Residue replacements in a nanobody designed against the ribonuclease VapC

The target was the ribonuclease VapC from Bacteroidota, and the sequence used may represent one domain of the protein. The binding site comprised its N-terminal loop, a short strand and neighboring helices and loops.

Target sequence: MDKKALILCDTNIIVDYFREDPTIRKELDHIGFDRLSISAVTEAELYQGMYKKETRATKELINKFSIIHIDKYISQRFTQLLFEYYGGRLLIGDAAIAATALDMDLQLYTRNTKDFKFIKGIRLYKPKTNKIPTGH

Starting nanobody: QVQLQESGGGLVQAGGSLRLSCAASGIISDIINMAWYRQTPGKQRERIAIITTEDRTNYVDSVKGRFTISRDDAKNTMYLQMNSLIPEDTAVYYCNLRLLVDNVVRSFWGRGTQVTVSS

The predicted pose of the binder on its target:
């Protein structure tokens, strides 16, 4: 297949995966890593937040995801978002991730939906697996 | 090496229609999306239409209902049908193709085609 339907993950999803959160691991395995992506901003935040002993594991984790760089047009949308949602409502890191999702028309996977849901045009990925642990 | 070539631009009177084509050549695999951008004099280039691999389309408000993006995967060609054209649609129109190459999303651009809408 020559086409990919990517999902963009925010940084906290990747942190939770790294820390073996069972809900997040189950969901990302369901999606499949060939459909998962992160912004270069997320890569930078992961490096900024890692301990030295985590360097190899962090690089190995990042390599599981497709990387989306901030080009000129994502950058333009990023500044437009911060202008539109001025006053501290939208943080810089979240604006860069939202701009990527908007410019590429991707669904954004986040646990912090309140940080994004007010952005016009944003599409939030709805998890499929965390509501059906059946025992019956 | 991926190359994109737009065609179908030109001069048209207000109320008229044009169909732009974007032919992609070279090694084309792992398509993420295709889009049309335009740049009016004195403004930054903006995305006006996008089509995803799931055939989901999205348009900016200024062209919604008048423009239709589509693609022909067999011909590696994308189209922009532009109806009910107005002078404000005068711009250079660029096609954009995003591919996944070695786990990195790469953008490829055409050279652009001029559309001029006269009143």
């Amino acid at each position: 297949m020559d086409k990919k339907a990517l999902i963009l993950c925010d940084t906290n999803i990747i942190v939770d995966y790294f820390r073996e959160d069972p809900t997040i691991r189950k969901e990302l395995d369901h999606i499949g890593f060939d459909r998962l992506s992160i912004s270069a901003v997320t890569e930078a935040e992961l490096y900024q937040g890692m301990y030295k002993k985590e360097t190899r594991a962090t690089k190995e984790l990042i390599n599981k995801f497709s990387i989306i760089h901030i080009d000129k047009y994502i950058s333009q949308r990023f500044t437009q978002l911060l202008f539109e949602y001025y006053g501290g409502r939208l943080l810089i890191g979240d604006a860069a991730i939202a701009a990527t999702a908007l410019d590429m028309d991707l669904q954004l996977y986040t646990r912090n939906t309140k940080d994004f849901k007010f952005i016009k045009g944003i599409r939030l990925y709805k998890p499929k697996t965390n509501k059906i642990p059946t025992g019956h | 090496q991926v190359q994109l070539q737009e065609s179908g631009g030109g001069l048209v009177q207000a109320g008229g229609s044009l169909r732009l084509s974007c032919a992609a050549s070279g090694i084309i695999s792992d398509i993420i999306n295709m889009a049309w951008y335009r740049q009016t004099p004195g403004k930054q280039r903006e995305r006006i239409a996008i089509i995803t691999t799931e055939d989901r389309t999205n348009y900016v408000d200024s062209v919604k209902g008048r423009f239709t993006i589509s693609r022909d995967d067999a011909k590696n060609t994308m189209y922009l049908q532009m109806n009910s054209l107005i002078p404000e649609d005068t711009a250079v129109y660029y096609c954009n193709l995003r591919l996944l190459v070695d786990n990195v999303v790469r953008s490829f651009w055409g050279r652009g085609t001029q559309v001029t809408v006269s009143s």

All structures and outcomes were computed, so statements about binding describe the predicted quality of the interface and were not tested by experiment. Numbering is sequential along each chain, with no antibody scheme, and residues belong to the nanobody unless assigned to the target.

In the starting design, which served as the first lead, CDR1 formed backbone hydrogen bonds with target D2 and K4, and CDR3 did so with target I67. CDR2 lay against target D105, while framework residues Y37, R45 and W109 surrounded target Y73.

Trial 1 combined R56L, V104F and V105L. R56 in CDR2 had formed a salt bridge with target D105 beside target R123. In CDR3, V104 had grazed target I67 and H69, while V105 had paired with the backbone of target I67 and rested on target I68 and M104. The replacements were predicted to weaken binding greatly. No reliable complex emerged, so contacts could not explain the loss.

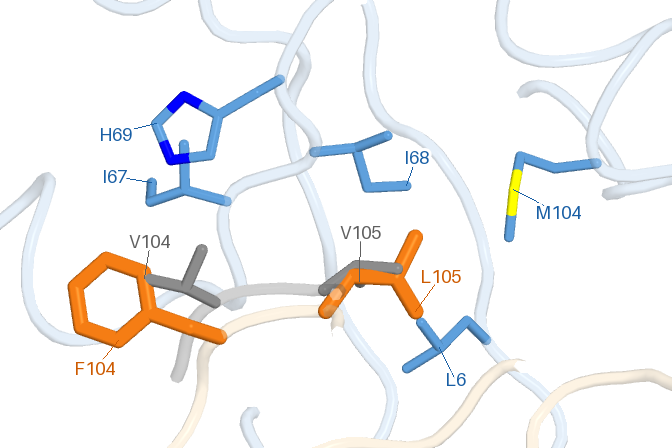
V105L and V104F near target I67, I68 and M104, with old side chains in gray, new ones in orange and target residues in blue. Each close-up shows one of several predicted models, with close polar atoms joined by dashes; the discussion ignores those that don't recur across predictions.

Trial 2 paired I32M in CDR1 with R106E in CDR3. I32 had lain against target K4 and L6, whereas R106 had no lasting partner. Binding was predicted to weaken. M32 met the same residues and E106 stayed free, leaving the cause unclear.

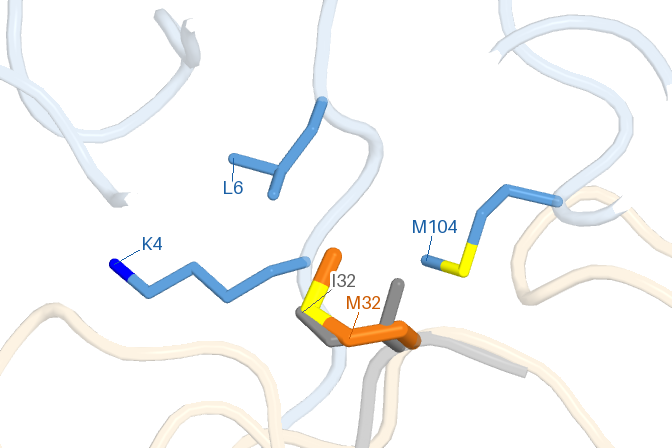
I32M beside target K4, L6 and M104.

Trial 3 introduced N33A, N103E and S107G. N33 in CDR1 had hydrogen-bonded to the backbone of target M104. In CDR3, N103 had paired with the backbone of target I67, and S107 had brushed target D71. The set was predicted to weaken binding sharply. E103 kept the pairing, but A33 and G107 made no steady contact. Alanine may have been too short to reach target M104.

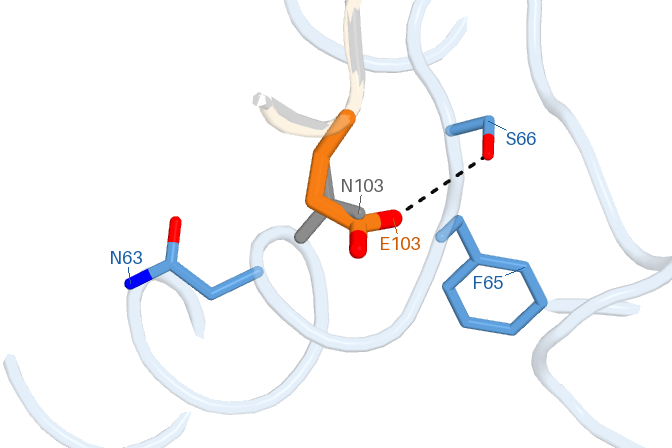
N103E beside target N63, F65 and S66.

Trial 4 made R98H and V105F in CDR3. Both original residues had touched target M104, and R98 had also formed a salt bridge with target D103. Much weaker binding was predicted, and the nanobody could not be placed with confidence. As in trial 1, a larger residue at position 105 may have crowded the backbone pairing.

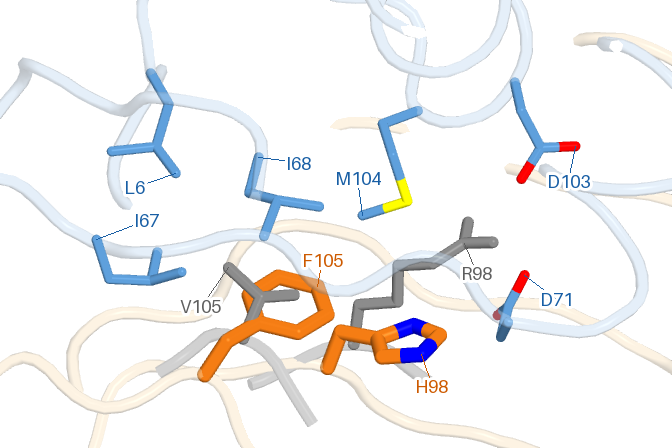
V105F and R98H among target I67, I68, D103 and M104.

Trial 5 changed CDR1 with I31N and I32F. The backbone of I31 had bonded to target D2 and K4, and I32 had contacted target K4 and L6. The pair was predicted to weaken binding. F32 lay against target L6 and M104, while D30 and N31 let go of the target's N-terminal loop. The bulky ring may have displaced CDR1.

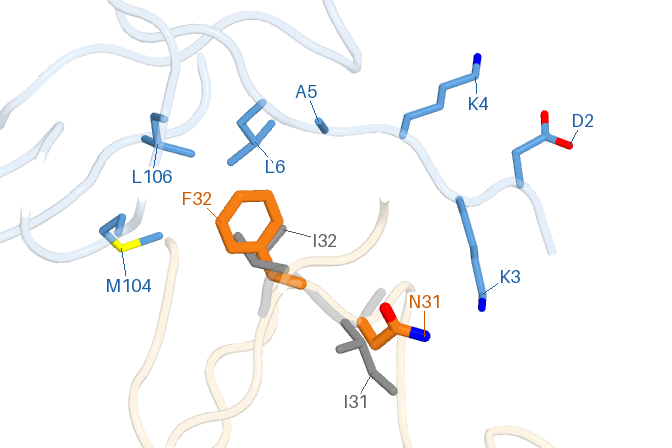
I31N and I32F near target D2, K4, L6 and M104.

Trial 6 tested I31E and E54D. I31 had held the target's N-terminal backbone, and E54 in CDR2 had rested on target A5. Predicted binding was essentially unchanged, and the starting design remained the current lead. E31 kept the backbone bonds and reached target M1 and K3, while D54 lost contact. Position 31 apparently could accept quite different chemistry if its backbone stayed in place.

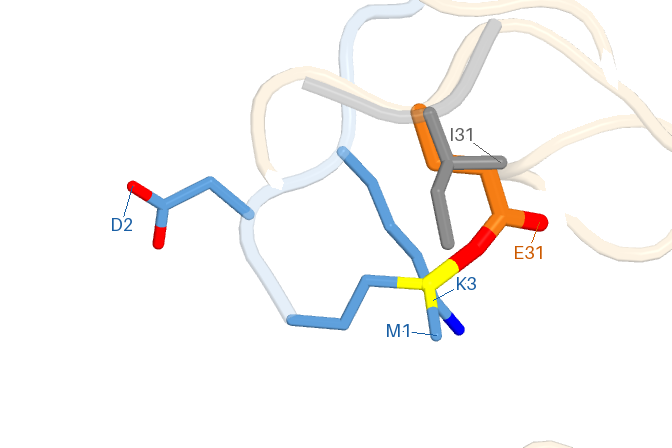
I31E beside target M1, D2 and K3.

Trial 7 introduced I32E and R56E, where I32 had touched target K4 and L6 and R56 had paired with target D105. This was predicted to weaken binding. E32 gained a salt bridge with target K3 and a hydrogen bond to target L6, but CDR1 lost its backbone bonds to target D2, and E56 no longer engaged the like-charged target D105. These losses probably outweighed the gains.

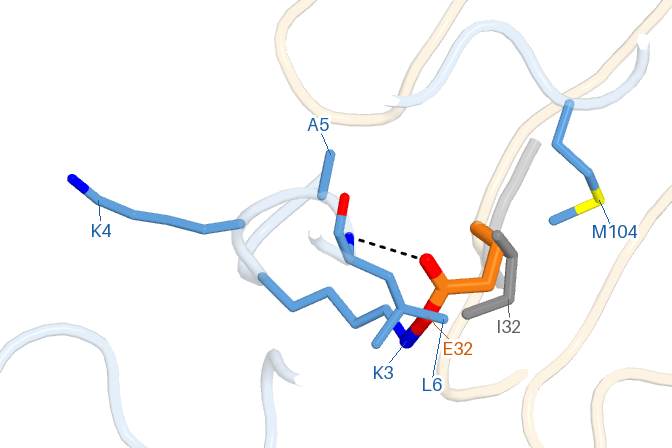
I32E beside target K3, K4 and L6.

Trial 8 combined I31K and R98W. I31 had bonded to target D2 and K4, and R98 had bridged to target D103. A large loss of binding was predicted. K31 merely leaned on target D2, without the backbone bonds, and W98 spread over target D71, I74 and M104. Lysine may have been repelled by target K3 and K4, and the large ring may have fitted poorly.

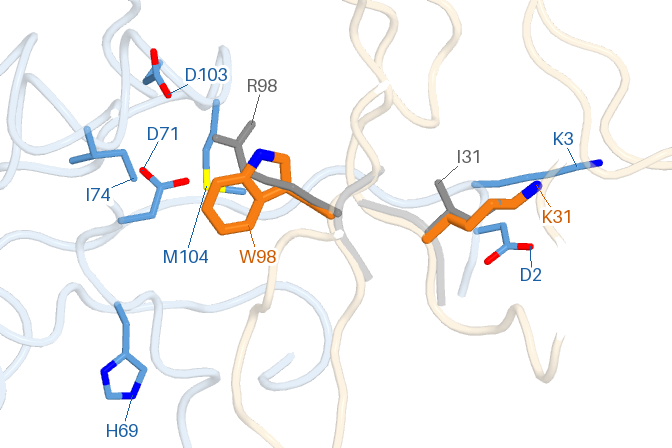
R98W and I31K with target D2, D71, I74, D103 and M104.

Trial 9 paired S29M in CDR1 with V105F. S29 had only skimmed target D2, while V105 had sat against target I68 and M104. The pair was predicted to weaken binding severely, with no dependable binding orientation. Every design that enlarged V105 shared this result, suggesting limited room there, although that position was never changed alone.

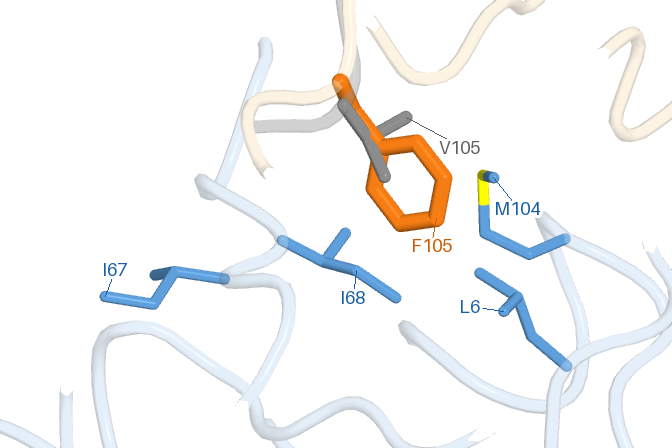
V105F among target L6, I67, I68 and M104.

Trial 10 made D30N and S107G. D30 in CDR1 had bonded to the backbone of target D2 and touched target K4, and S107 had just reached target D71. Predicted binding stayed about level, and neither replacement was kept. N30 preserved the backbone bond, which needs no charge, and G107 made no contact. The loss in trial 3 therefore more likely arose from N33A or N103E.

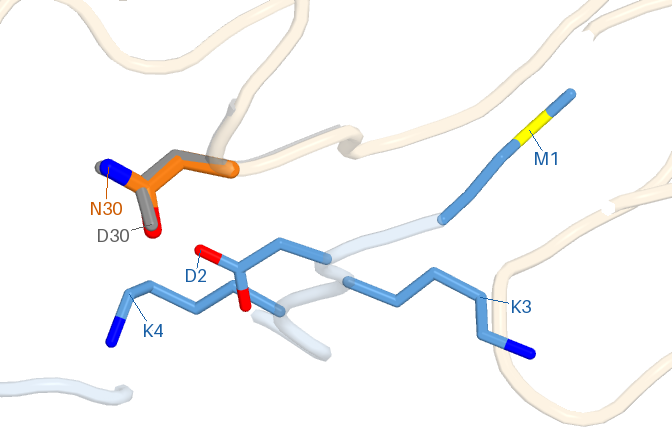
D30N near target D2, K3 and K4.

Trial 11 introduced I31V and N103M. Both old residues had bound through their backbones, I31 to target D2 and K4 and N103 to target I67. The pair was predicted to strengthen binding, and this design became the current lead. Those bonds persisted, V31 and I28 met target M1, and M103 lay along target K64 and F65. The added nonpolar contact plausibly outweighed a lost hydrogen bond between R45 and target Y73, though neither replacement could be credited alone.

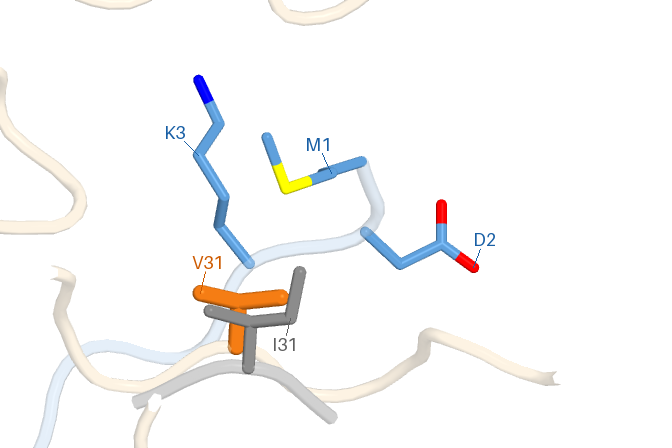
I31V beside target M1, D2 and K3.

Trial 12 tested S29A and T52I. S29 had grazed target D2, and T52 in CDR2 had rested on target D105. Binding was predicted to weaken greatly. I52 still touched target D105, but A29 was free, and D30 and V31 lost their backbone bonds to target D2. Either losing the serine hydroxyl or placing a larger, nonpolar group against the aspartate may have shifted CDR1.

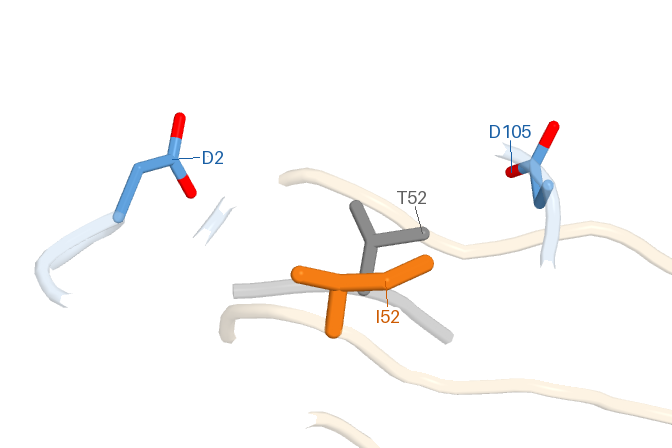
T52I with target D2 and D105.

Trial 13 combined T53E, R56D and V104Q. T53 in CDR2 had contacted target K3 and K4, R56 had bridged to target D105, and V104 had brushed target I67 and H69. The set was predicted to weaken binding by a wide margin. E53 met target K4 and A5, and Q104 hydrogen-bonded to target H69, but D56 lost target D105. As in trial 7, an acid at position 56 was probably repelled by that aspartate.

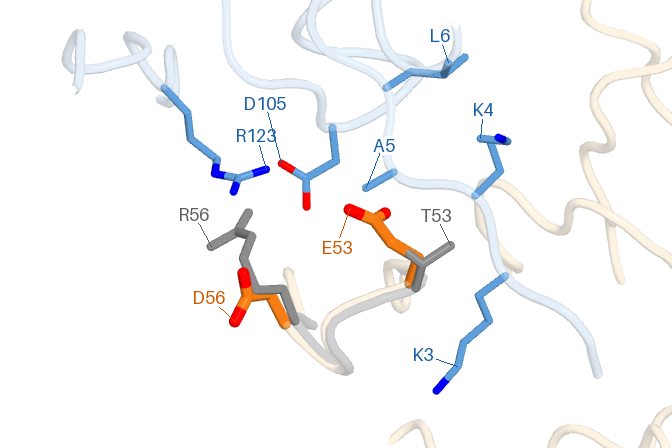
T53E and R56D near target K4, A5, D105 and R123.

Trial 14 made R56H and L100V. R56 had paired with target D105 while lying close to the positive target R123, and L100 in CDR3 had touched target K4 and S66. Stronger binding was predicted, and both replacements entered the current lead. H56 hydrogen-bonded to target D105 and rested on target R123. V100 made only marginal contact, and D30 gained a salt bridge with target K4. A largely neutral histidine may have held the aspartate without repelling the arginine, although L100V could also have contributed.

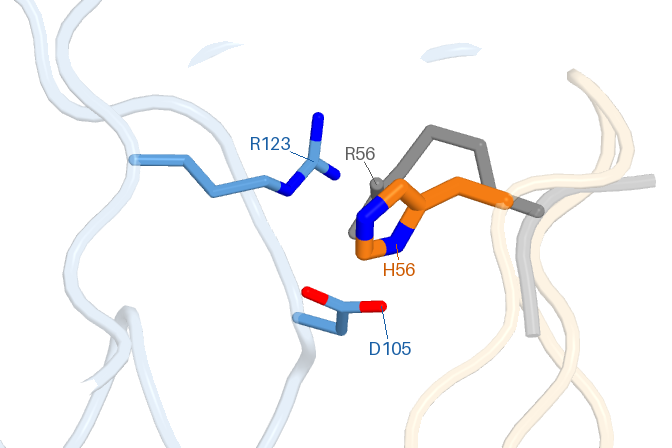
R56H beside target D105 and R123.

Trial 15 introduced I32V, N33V and T53A. In the current lead, I32 had touched target L6 and M104, N33 had bonded to the backbone of target M104, and T53 had contacted target K3. The set was predicted to strengthen binding and was carried forward. V32 kept its partners, V33 traded the hydrogen bond for nonpolar contact with target M104, and A53 settled against target K4 and A5. Together, these compact side chains may have allowed a closer fit.

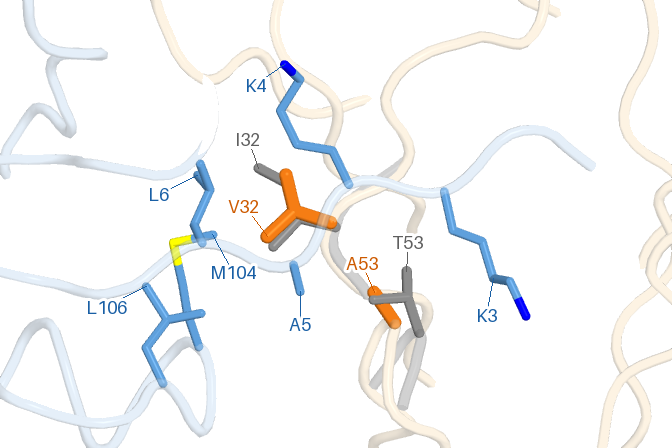
I32V and T53A near target K4, A5, L6 and M104.

Trial 16 paired T52D with R98K. T52 had lain against target D105, and R98 had engaged target D103 and M104. Little change in binding was predicted, so the current lead stood. D52 formed a salt bridge with target R123 but sat near the negative target D105, while K98 retained only target M104. Gains and losses may have cancelled, and the bridge to target D103 appeared dispensable in this setting.

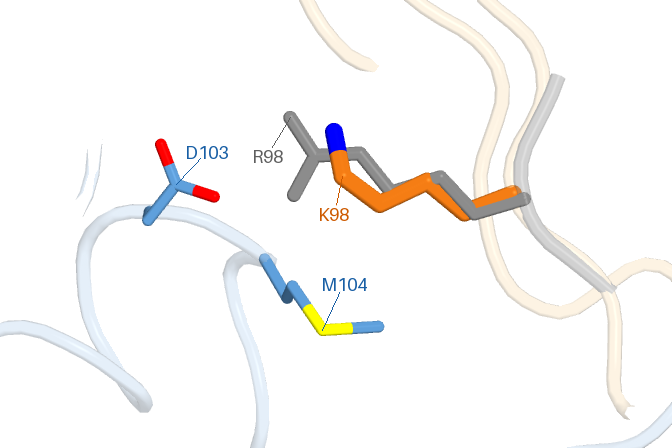
R98K beside target D103 and M104.

Trial 17 combined E54D and R98Y. E54 had touched target A5, and R98 had bridged to target D103 alongside target M104. The pair was predicted to weaken binding sharply. D54 formed a salt bridge with target R123, and Y98 stayed on target M104 but bonded to target D71 instead. Because E54D had been tolerated in trial 6, the rigid, uncharged tyrosine was the likelier cause.

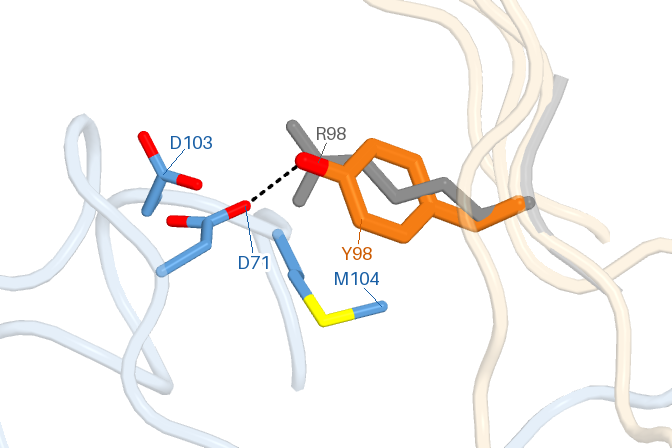
R98Y near target D71, D103 and M104.

Trial 18 made A53W and H56V. A53 had rested on target K4 and A5, and H56 had engaged target D105 and R123. Weaker binding was predicted. W53 kept the same partners and E54 gained polar contacts with target Q107 and R123, but V56 scarcely reached target D105, and D30 lost its bridge to target K4. Valine's inability to hydrogen-bond through its side chain, the bulk of tryptophan, or both may have been responsible.

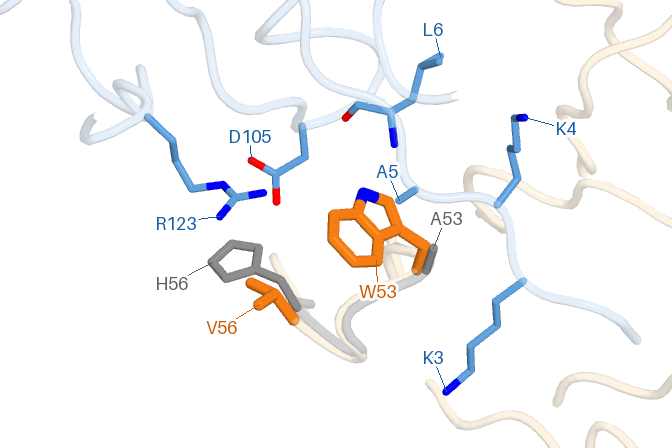
A53W and H56V near target K4, A5, D105 and R123.

The best design overall came from trial 15 and carried I31V, I32V, N33V, T53A, R56H, L100V and N103M. It was predicted to bind much more strongly than the starting nanobody, and its interface was modelled with confidence.

Final nanobody: QVQLQESGGGLVQAGGSLRLSCAASGIISDVVVMAWYRQTPGKQRERIAIITAEDHTNYVDSVKGRFTISRDDAKNTMYLQMNSLIPEDTAVYYCNLRLVVDMVVRSFWGRGTQVTVSS

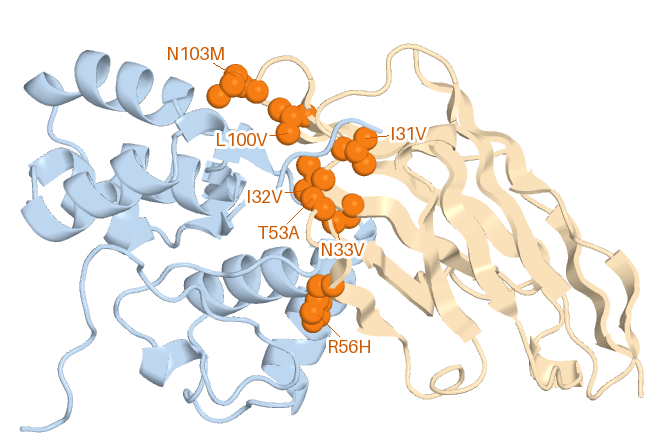
The final complex, with the target in pale blue, the nanobody in pale orange and side chains that differ from the start as orange spheres.

Overall, the predictions favored a binder that kept backbone pairing between positions 30 and 31 and the target's N-terminal loop, and between positions 103 and 105 and target I67, with the framework covering target Y73. Side-chain preferences remained inferences, since replacements were always made in groups. The favored pattern was compact nonpolar residues at 32, 33 and 105 around target M104, valine at 31 against target M1, a small residue at 53, and methionine at 103 along target K64 and F65. Position 56 did best with a hydrogen-bond donor for target D105, particularly histidine, and position 98 with a long, flexible, positive side chain. The predictions disfavored larger residues at 105, rings at 98, acidic or purely nonpolar residues at 56, long or bulky residues at 32 and 53, and changes that pulled the CDR1 backbone away from target D2.